A binder at this site has to cover exposed hydrophobic side chains on a largely helical surface while accommodating the arginines, lysines and aspartates interspersed with them. The target is a tail assembly chaperone from Pseudomonadota, possibly a single domain of it, and the binder is an antibody Fv. All structures and binding outcomes here are predicted, and none is measured.

Target sequence: MFKLDFSDTYPWPVEVALIDDKGKTKKTRFVAVFRRLNRHEVESLLDETKSGEIDDAEFCRRVVEDWKEVIDADGNPLQFSPQNLDAVIEIVPVAGCIVRSWFDSIAEGARKN

Starting Fv: VH: QVQLVQSGAEVKKPGSSVKVSCKSSGGSINGLQVSWVRQAPGQGLDWMGGILPEFDYIAYAQKFQGRVTISADIFSNTAYMELNSLTSEDTAVYFCARDSDTPGTMALAVWGQGTTVTVSS VL: QSALTQPPAVSGTPGQRVTISCSGSDSKIADYEINWYQQFPGTAPKLLIYSDDERPSVVPDRFSGSKSGTSASLAISGLQSEDEAEYYCAAANALRRLYVFGGGTQLTVL

This is the structural model for those sequences.
Amino acid sequence: MFKLDFSDTYPWPVEVALIDDKGKTKKTRFVAVFRRLNRHEVESLLDETKSGEIDDAEFCRRVVEDWKEVIDADGNPLQFSPQNLDAVIEIVPVAGCIVRSWFDSIAEGARKN
Amino acid sequence: QVQLVQSGAEVKKPGSSVKVSCKSSGGSINGLQVSWVRQAPGQGLDWMGGILPEFDYIAYAQKFQGRVTISADIFSNTAYMELNSLTSEDTAVYFCARDSDTPGTMALAVWGQGTTVTVSS
Amino acid sequence: QSALTQPPAVSGTPGQRVTISCSGSDSKIADYEINWYQQFPGTAPKLLIYSDDERPSVVPDRFSGSKSGTSASLAISGLQSEDEAEYYCAAANALRRLYVFGGGTQLTVL
Repeated sequence: MFKLDFSDTYPWPVEVALIDDKGKTKKTRFVAVFRRLNRHEVESLLDETKSGEIDDAEFCRRVVEDWKEVIDADGNPLQFSPQNLDAVIEIVPVAGCIVRSWFDSIAEGARKN
Repeated sequence: QVQLVQSGAEVKKPGSSVKVSCKSSGGSINGLQVSWVRQAPGQGLDWMGGILPEFDYIAYAQKFQGRVTISADIFSNTAYMELNSLTSEDTAVYFCARDSDTPGTMALAVWGQGTTVTVSS
Repeated sequence: QSALTQPPAVSGTPGQRVTISCSGSDSKIADYEINWYQQFPGTAPKLLIYSDDERPSVVPDRFSGSKSGTSASLAISGLQSEDEAEYYCAAANALRRLYVFGGGTQLTVL
């Protein structure tokens, strides 16, 4: 049974690989809350990326509505805001990690664990 | 498990075109990117482009923009690459490859056997 | 789009550890997922390392990847004669859905 009553957003895990103070990759994760795009919206967004109109950061601003499991330096939950998103995606390579996870989230049958 | 089988070797004249097919078995190409990678004799790997079949989204390497056409038919589970205006410099082995289905990754996990294209007069 | 530089050749003797470097011409290598591929003559490449340092289950643990600053490395410990092959790094650009390969490194086992 196909139900047409679903949320404007959906949660999705994002794995982040950060380079530590020894130059080694450290893996962590948070939960992004992505905007639910219809097919035409996905196609339009992909056309903008192909044309070079938007970069990784603008892509993230378009698709990320909220997050969970993000903490500040003191270990307290970092509240989602446009300003805090901008700060987080400036951390190399966070924007790219979000983009990869977003492509997972829209792909038919692609995810395996 | 998943296997990509490419069409057979081709001998072409300069100025002509070639179209190589890449049929997937054991897994769908829908939802995962399929790429084309060529290797000239004694040379390295050269990514040409790729397609995300679900959205008919195609990316080309700048070097090949305008000469290559990549497509897919989800119903036959087959990807295609057509290269136009061939010269002897296009003599190479052409591989198709599919992205990994591992979450959070972008890597060419499944490769076809390669198709040799020879361009000579 | 960044170019990736690899040494054209490296060599080692059985049992030794060798490393193959991969460096970008710009600062963006840290943003990209780095893959490593192994290719024997006359065959298709094989995915050896993905996500900078992850191995497919079929790849022996003596192969390891790392990424540090503006460069990436493939290490092969316990070198064996069957490791003689060409090795490629690649950078994956998720936004543009693009791959860029390094020039390749021929490993010779003496």

Numbering runs sequentially along each chain, without an antibody numbering scheme. Binder residues are marked heavy or light, and all others belong to the target. Each round modifies the baseline, the best design so far.

## Round 1: heavy Y57H and T105Q

Heavy Y57H in CDR-H2 and heavy T105Q in CDR-H3 are together predicted to be tolerated, leaving the baseline unchanged. Histidine lies against the target's helical L46 and K50 as tyrosine does, which suggests that a smaller ring can cover this patch. The glutamine grazes D104 as well as R100, but remains marginal to the interface.

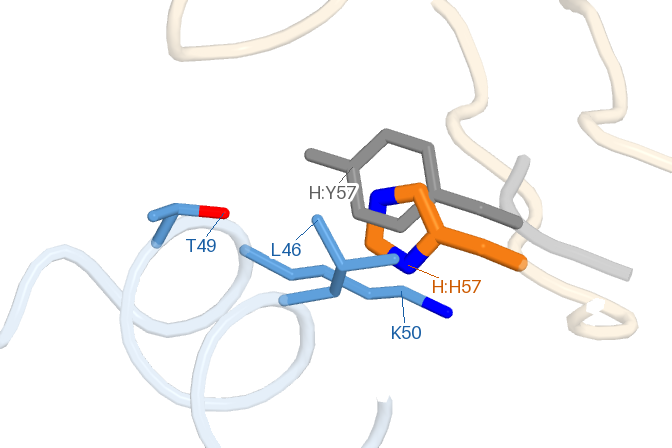
Heavy Y57H beside target L46, T49 and K50, with the old side chain gray, the new one orange and target residues blue, as in all the close-ups. In every panel, a dashed line is a polar contact in that particular model; only those that persist from model to model count as bonds in the text.

## Round 2: light A30F

Light A30F, in CDR-L1, comes out level with the baseline in the prediction and is not kept. Alanine only brushes V92 and P93 in a target loop, whereas phenylalanine rests against V92. Elsewhere, light E33 gains packing against R100 and heavy F55 loses it against L46, so the added hydrophobic contact comes with no net benefit.

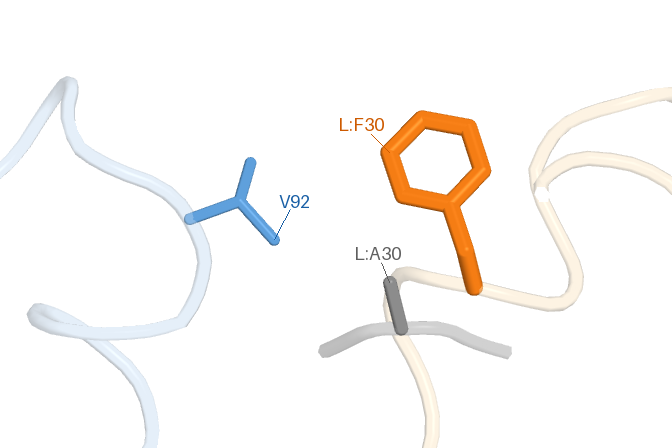
Light A30F next to target V92.

## Round 3: heavy D101I and light E33V

Pairing heavy D101I with light E33V is computed to make no real difference, and the baseline stands. In CDR-H3, the aspartate skims A110 and R111, and the isoleucine is similarly loose near R111 and N113. Light E33 forms a salt bridge with R100, which valine exchanges for nonpolar contact with the same arginine. That charge pair appears dispensable, at least in this combination.

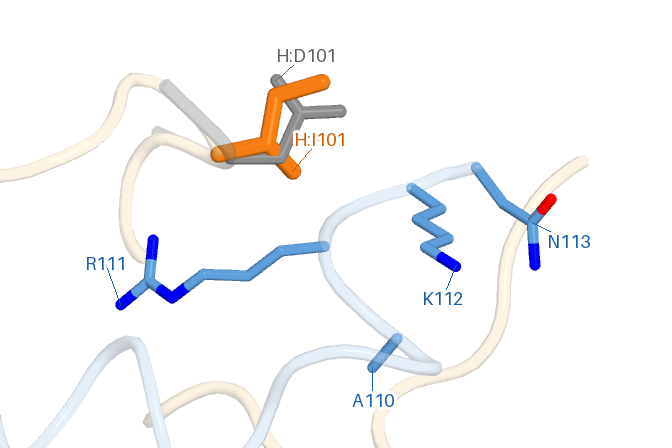
Heavy D101I near target A110, R111, K112 and N113.

## Round 4: heavy T102S

The replacement heavy T102S is predicted to be neutral and is not carried forward. This CDR-H3 threonine has no consistent partner on the target, and serine makes only glancing contact with D104 and R111. The lost methyl group probably contributes little.

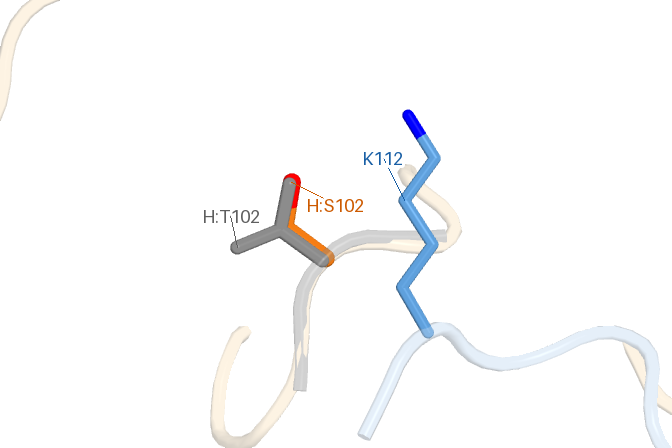
Heavy T102S with target K112.

## Round 5: heavy L52Q and light A30E

Together, heavy L52Q and light A30E are predicted to impair binding severely, so both are dropped. Heavy L52 in CDR-H2 sits against the ring of F103, a natural partner for leucine, while the polar glutamine hardly reaches it. The light-chain glutamate presses against V92, placing a charge beside a hydrophobic residue. Either mismatch could explain the result, and this round cannot separate them.

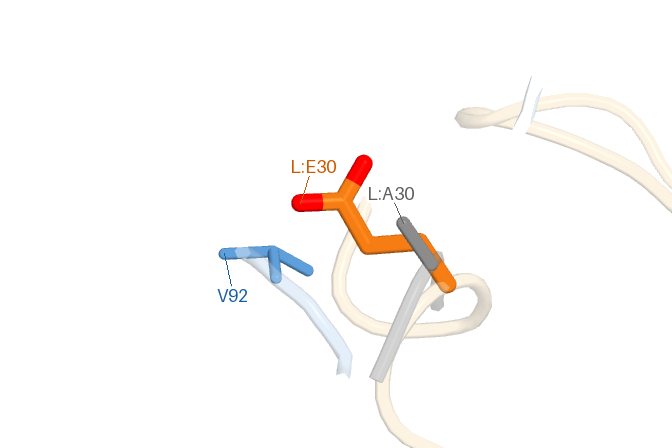
Light A30E next to target V92.

## Round 6: light D52N and L95P

With light D52N and light L95P, the design comes out far behind in the prediction, and the baseline stays. Asparagine gives up only a faint CDR-L2 contact with T25. The larger change is in CDR-L3, where light L95 nestles among T49, D55, D56, F59 and V99, and proline retains just D56 and V99.

Heavy E54 also loses its salt bridge with R39, and heavy F55 its contact with L46. Proline's short reach and constrained backbone are plausible causes, though it is not tested alone.

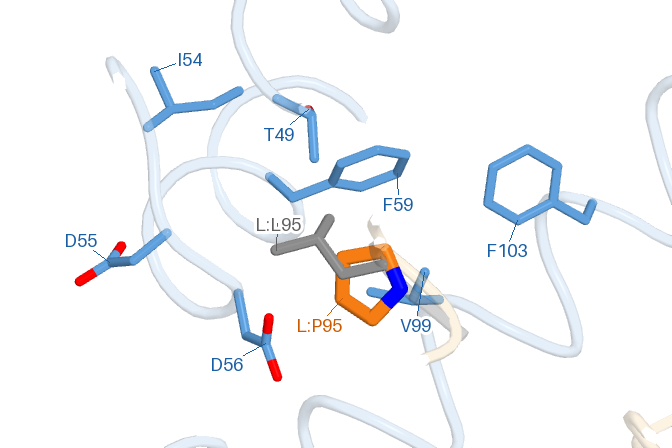
Light L95P among target T49, D55, D56, F59 and V99.

## Round 7: heavy I58W

Heavy I58W is predicted to be tolerated without displacing the baseline. The backbone hydrogen bond from this CDR-H2 position to K50 survives, and the indole adds packing against the lysine. Since that brings no gain, the position may contribute mainly through its main chain.

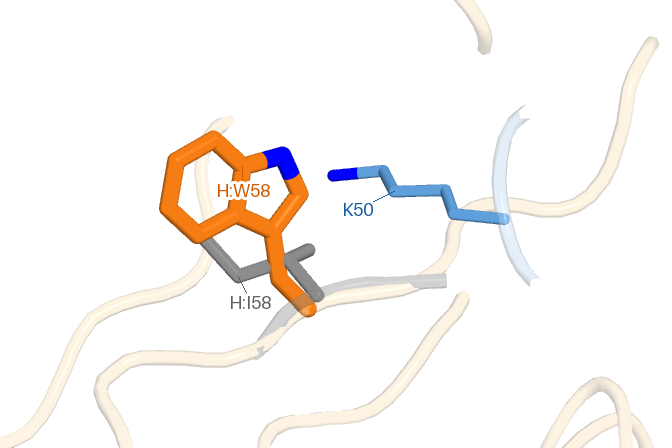
Heavy I58W beside target K50.

## Round 8: heavy L52E and E54Q

The combination of heavy L52E and heavy E54Q is computed to be highly unfavorable and is discarded. In the baseline, the leucine contacts F103, and heavy E54 holds R39 through a salt bridge and a backbone hydrogen bond. The variant cannot be placed reliably on the target, so its contacts are unknown. Chemically, it puts a charge where leucine meets an aromatic ring and removes the charge that complements R39. Either could be costly.

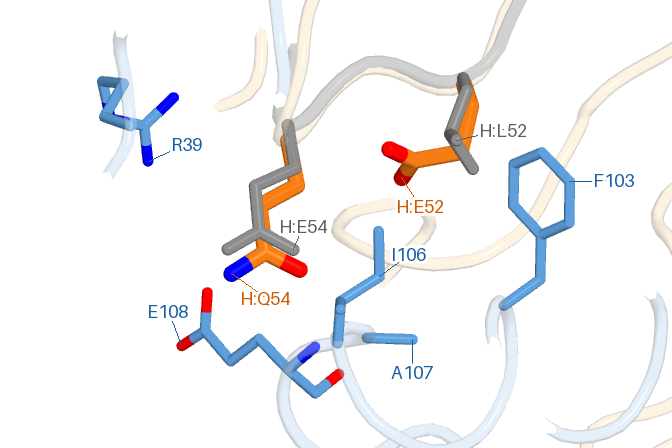
Heavy E54Q and L52E laid onto the earlier design's pose, with target R39, F103, I106, A107 and E108.

## Round 9: light L95W

On its own, light L95W is predicted to diminish binding sharply, and the baseline keeps its leucine. Tryptophan still touches T49, D55, D56 and V99 and reaches I54, but loses F59, as proline does. The likely explanation is shape: a compact, branched side chain gets to F59, whereas the broad indole does not. Being hydrophobic is evidently not enough here.

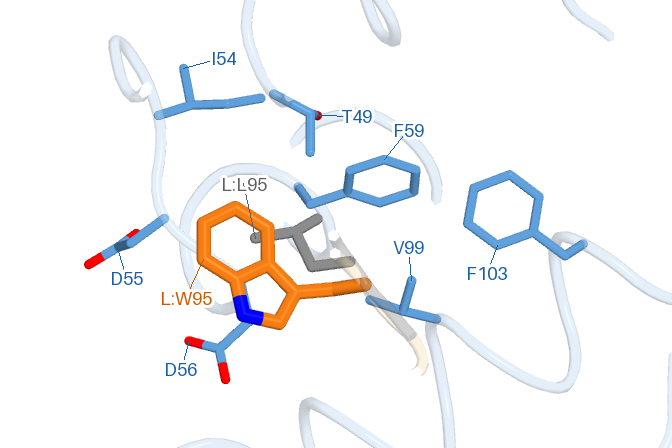
Light L95W among target T49, I54, D55, D56, F59 and V99.

## Round 10: heavy Y57F and light D31A

Heavy Y57F with light D31A comes out ahead in the prediction, and both enter the baseline. Phenylalanine keeps the contacts with L46 and K50, and alanine in CDR-L1 stays as loosely associated with V92 and P93 as the aspartate. The contacts therefore do not explain the gain. Shedding a hydroxyl and a carboxylate near nonpolar surface may lower the cost of displacing water, but neither replacement can be credited individually.

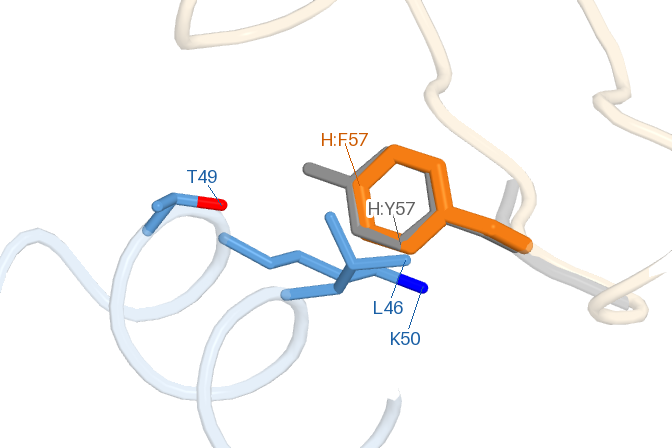
Heavy Y57F beside target L46, T49 and K50.

## Round 11: light S51K and L95N

Light S51K and light L95N are jointly predicted to be very damaging, and neither is retained. In CDR-L2, the serine's backbone hydrogen bond to K27 gives way to a salt bridge between the new lysine and E15, on a target strand. Asparagine hydrogen-bonds to D56 and stays against it, but abandons T49, D55, F59 and V99. The new polar interactions apparently cannot make up for what is lost, and F59 goes uncontacted from this position, as with proline and tryptophan.

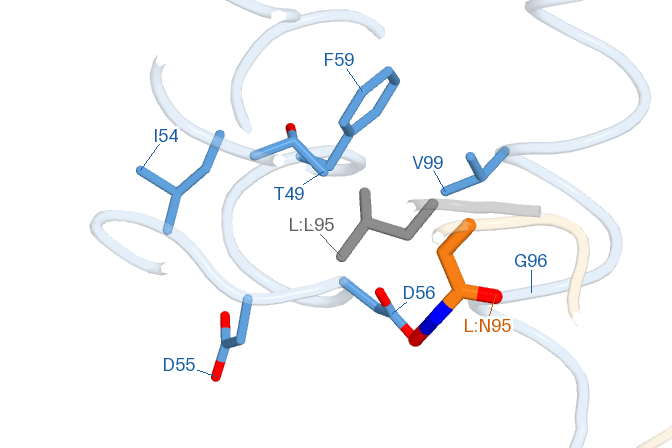
Light L95N among target T49, D55, D56, F59 and V99.

## Round 12: heavy F57M and I58Y

The prediction puts heavy F57M with heavy I58Y far behind the baseline, which remains in place. Methionine keeps L46 but lets go of K50. Tyrosine lies against K50 but lacks the backbone hydrogen bond that both isoleucine and tryptophan make. Nearby, heavy F55 loses its packing with R39. The pair seems to unsettle CDR-H2, through the missing ring at heavy 57, the missing hydrogen bond or both.

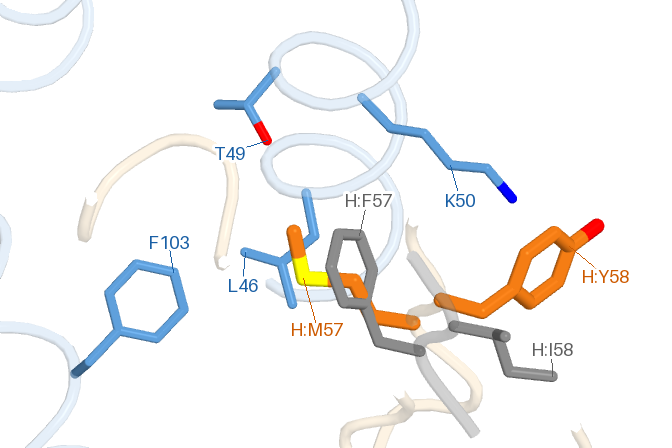
Heavy F57M and I58Y with target L46, T49, K50 and F103.

## Round 13: heavy F55W

Heavy F55W is predicted to improve binding and joins the baseline. Both rings contact R39, V42, L46 and I106, so the gain involves no new partner. The larger indole probably covers this hydrophobic patch and the adjoining arginine more completely. Because the replacement is made alone, the predicted benefit is its own.

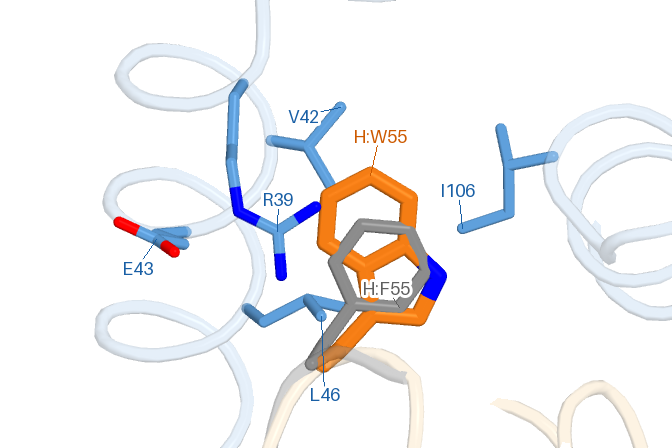
Heavy F55W against target R39, V42, L46 and I106.

## Round 14: heavy L32F and G104F

Combining heavy L32F with heavy G104F is computed to be favorable, and both are carried forward. In CDR-H1, phenylalanine lies against R111 as the baseline's leucine does, while heavy N30 gains contact with A110 and heavy G31 gains a backbone hydrogen bond to R111.

In CDR-H3, heavy F104 preserves the glycine's backbone hydrogen bonds to R100 and D104 and extends a ring onto the strand residues P13, V14, E15 and R29. This added surface is an attractive explanation, but the CDR-H1 changes may contribute as well.

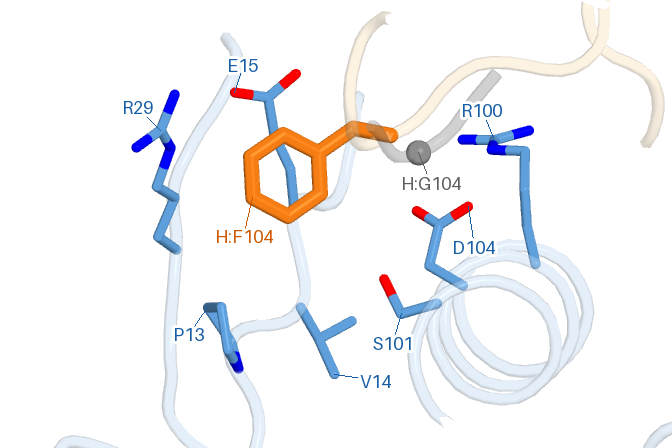
Heavy G104F with target P13, V14, E15, R29, R100 and D104.

## What the predictions favor

The best design carries heavy L32F, F55W, Y57F and G104F with light D31A. It comes out far ahead of the start in the prediction, with a confidently modelled interface.

Final Fv: VH: QVQLVQSGAEVKKPGSSVKVSCKSSGGSINGFQVSWVRQAPGQGLDWMGGILPEWDFIAYAQKFQGRVTISADIFSNTAYMELNSLTSEDTAVYFCARDSDTPFTMALAVWGQGTTVTVSS VL: QSALTQPPAVSGTPGQRVTISCSGSDSKIAAYEINWYQQFPGTAPKLLIYSDDERPSVVPDRFSGSKSGTSASLAISGLQSEDEAEYYCAAANALRRLYVFGGGTQLTVL

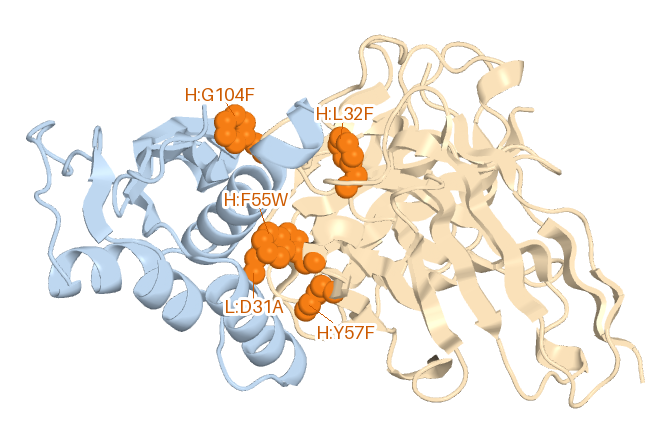
The whole final complex, with the target pale blue, the binder pale orange and side chains that differ from the start as orange spheres.

The predictions favor well-fitted nonpolar side chains on the target's helices: leucine at light 95 reaching F59 and V99, leucine at heavy 52 against F103, tryptophan at heavy 55 over V42, L46 and I106, and a ring at heavy 57 across L46 and K50. Phenylalanines at heavy 104, facing the strands, and heavy 32, facing R111, are favored as a pair. Alanine at light 31 is supported only alongside heavy F57.

Around these, the model retains backbone hydrogen bonds from heavy 54 to R39, heavy 58 to K50 and heavy 104 to R100 and D104. Light D53 and E54 supply acidic partners for K27, though neither is varied.

The clearest thing to avoid is replacing light L95 with a bulkier, more constrained or polar residue. Polar residues at heavy 52 and the methionine–tyrosine pair at heavy 57 and 58 also look unfavorable, with the caveat that these involve paired replacements. Extra contact at the margins, such as a ring at light 30 or heavy 58, brings no predicted gain by itself.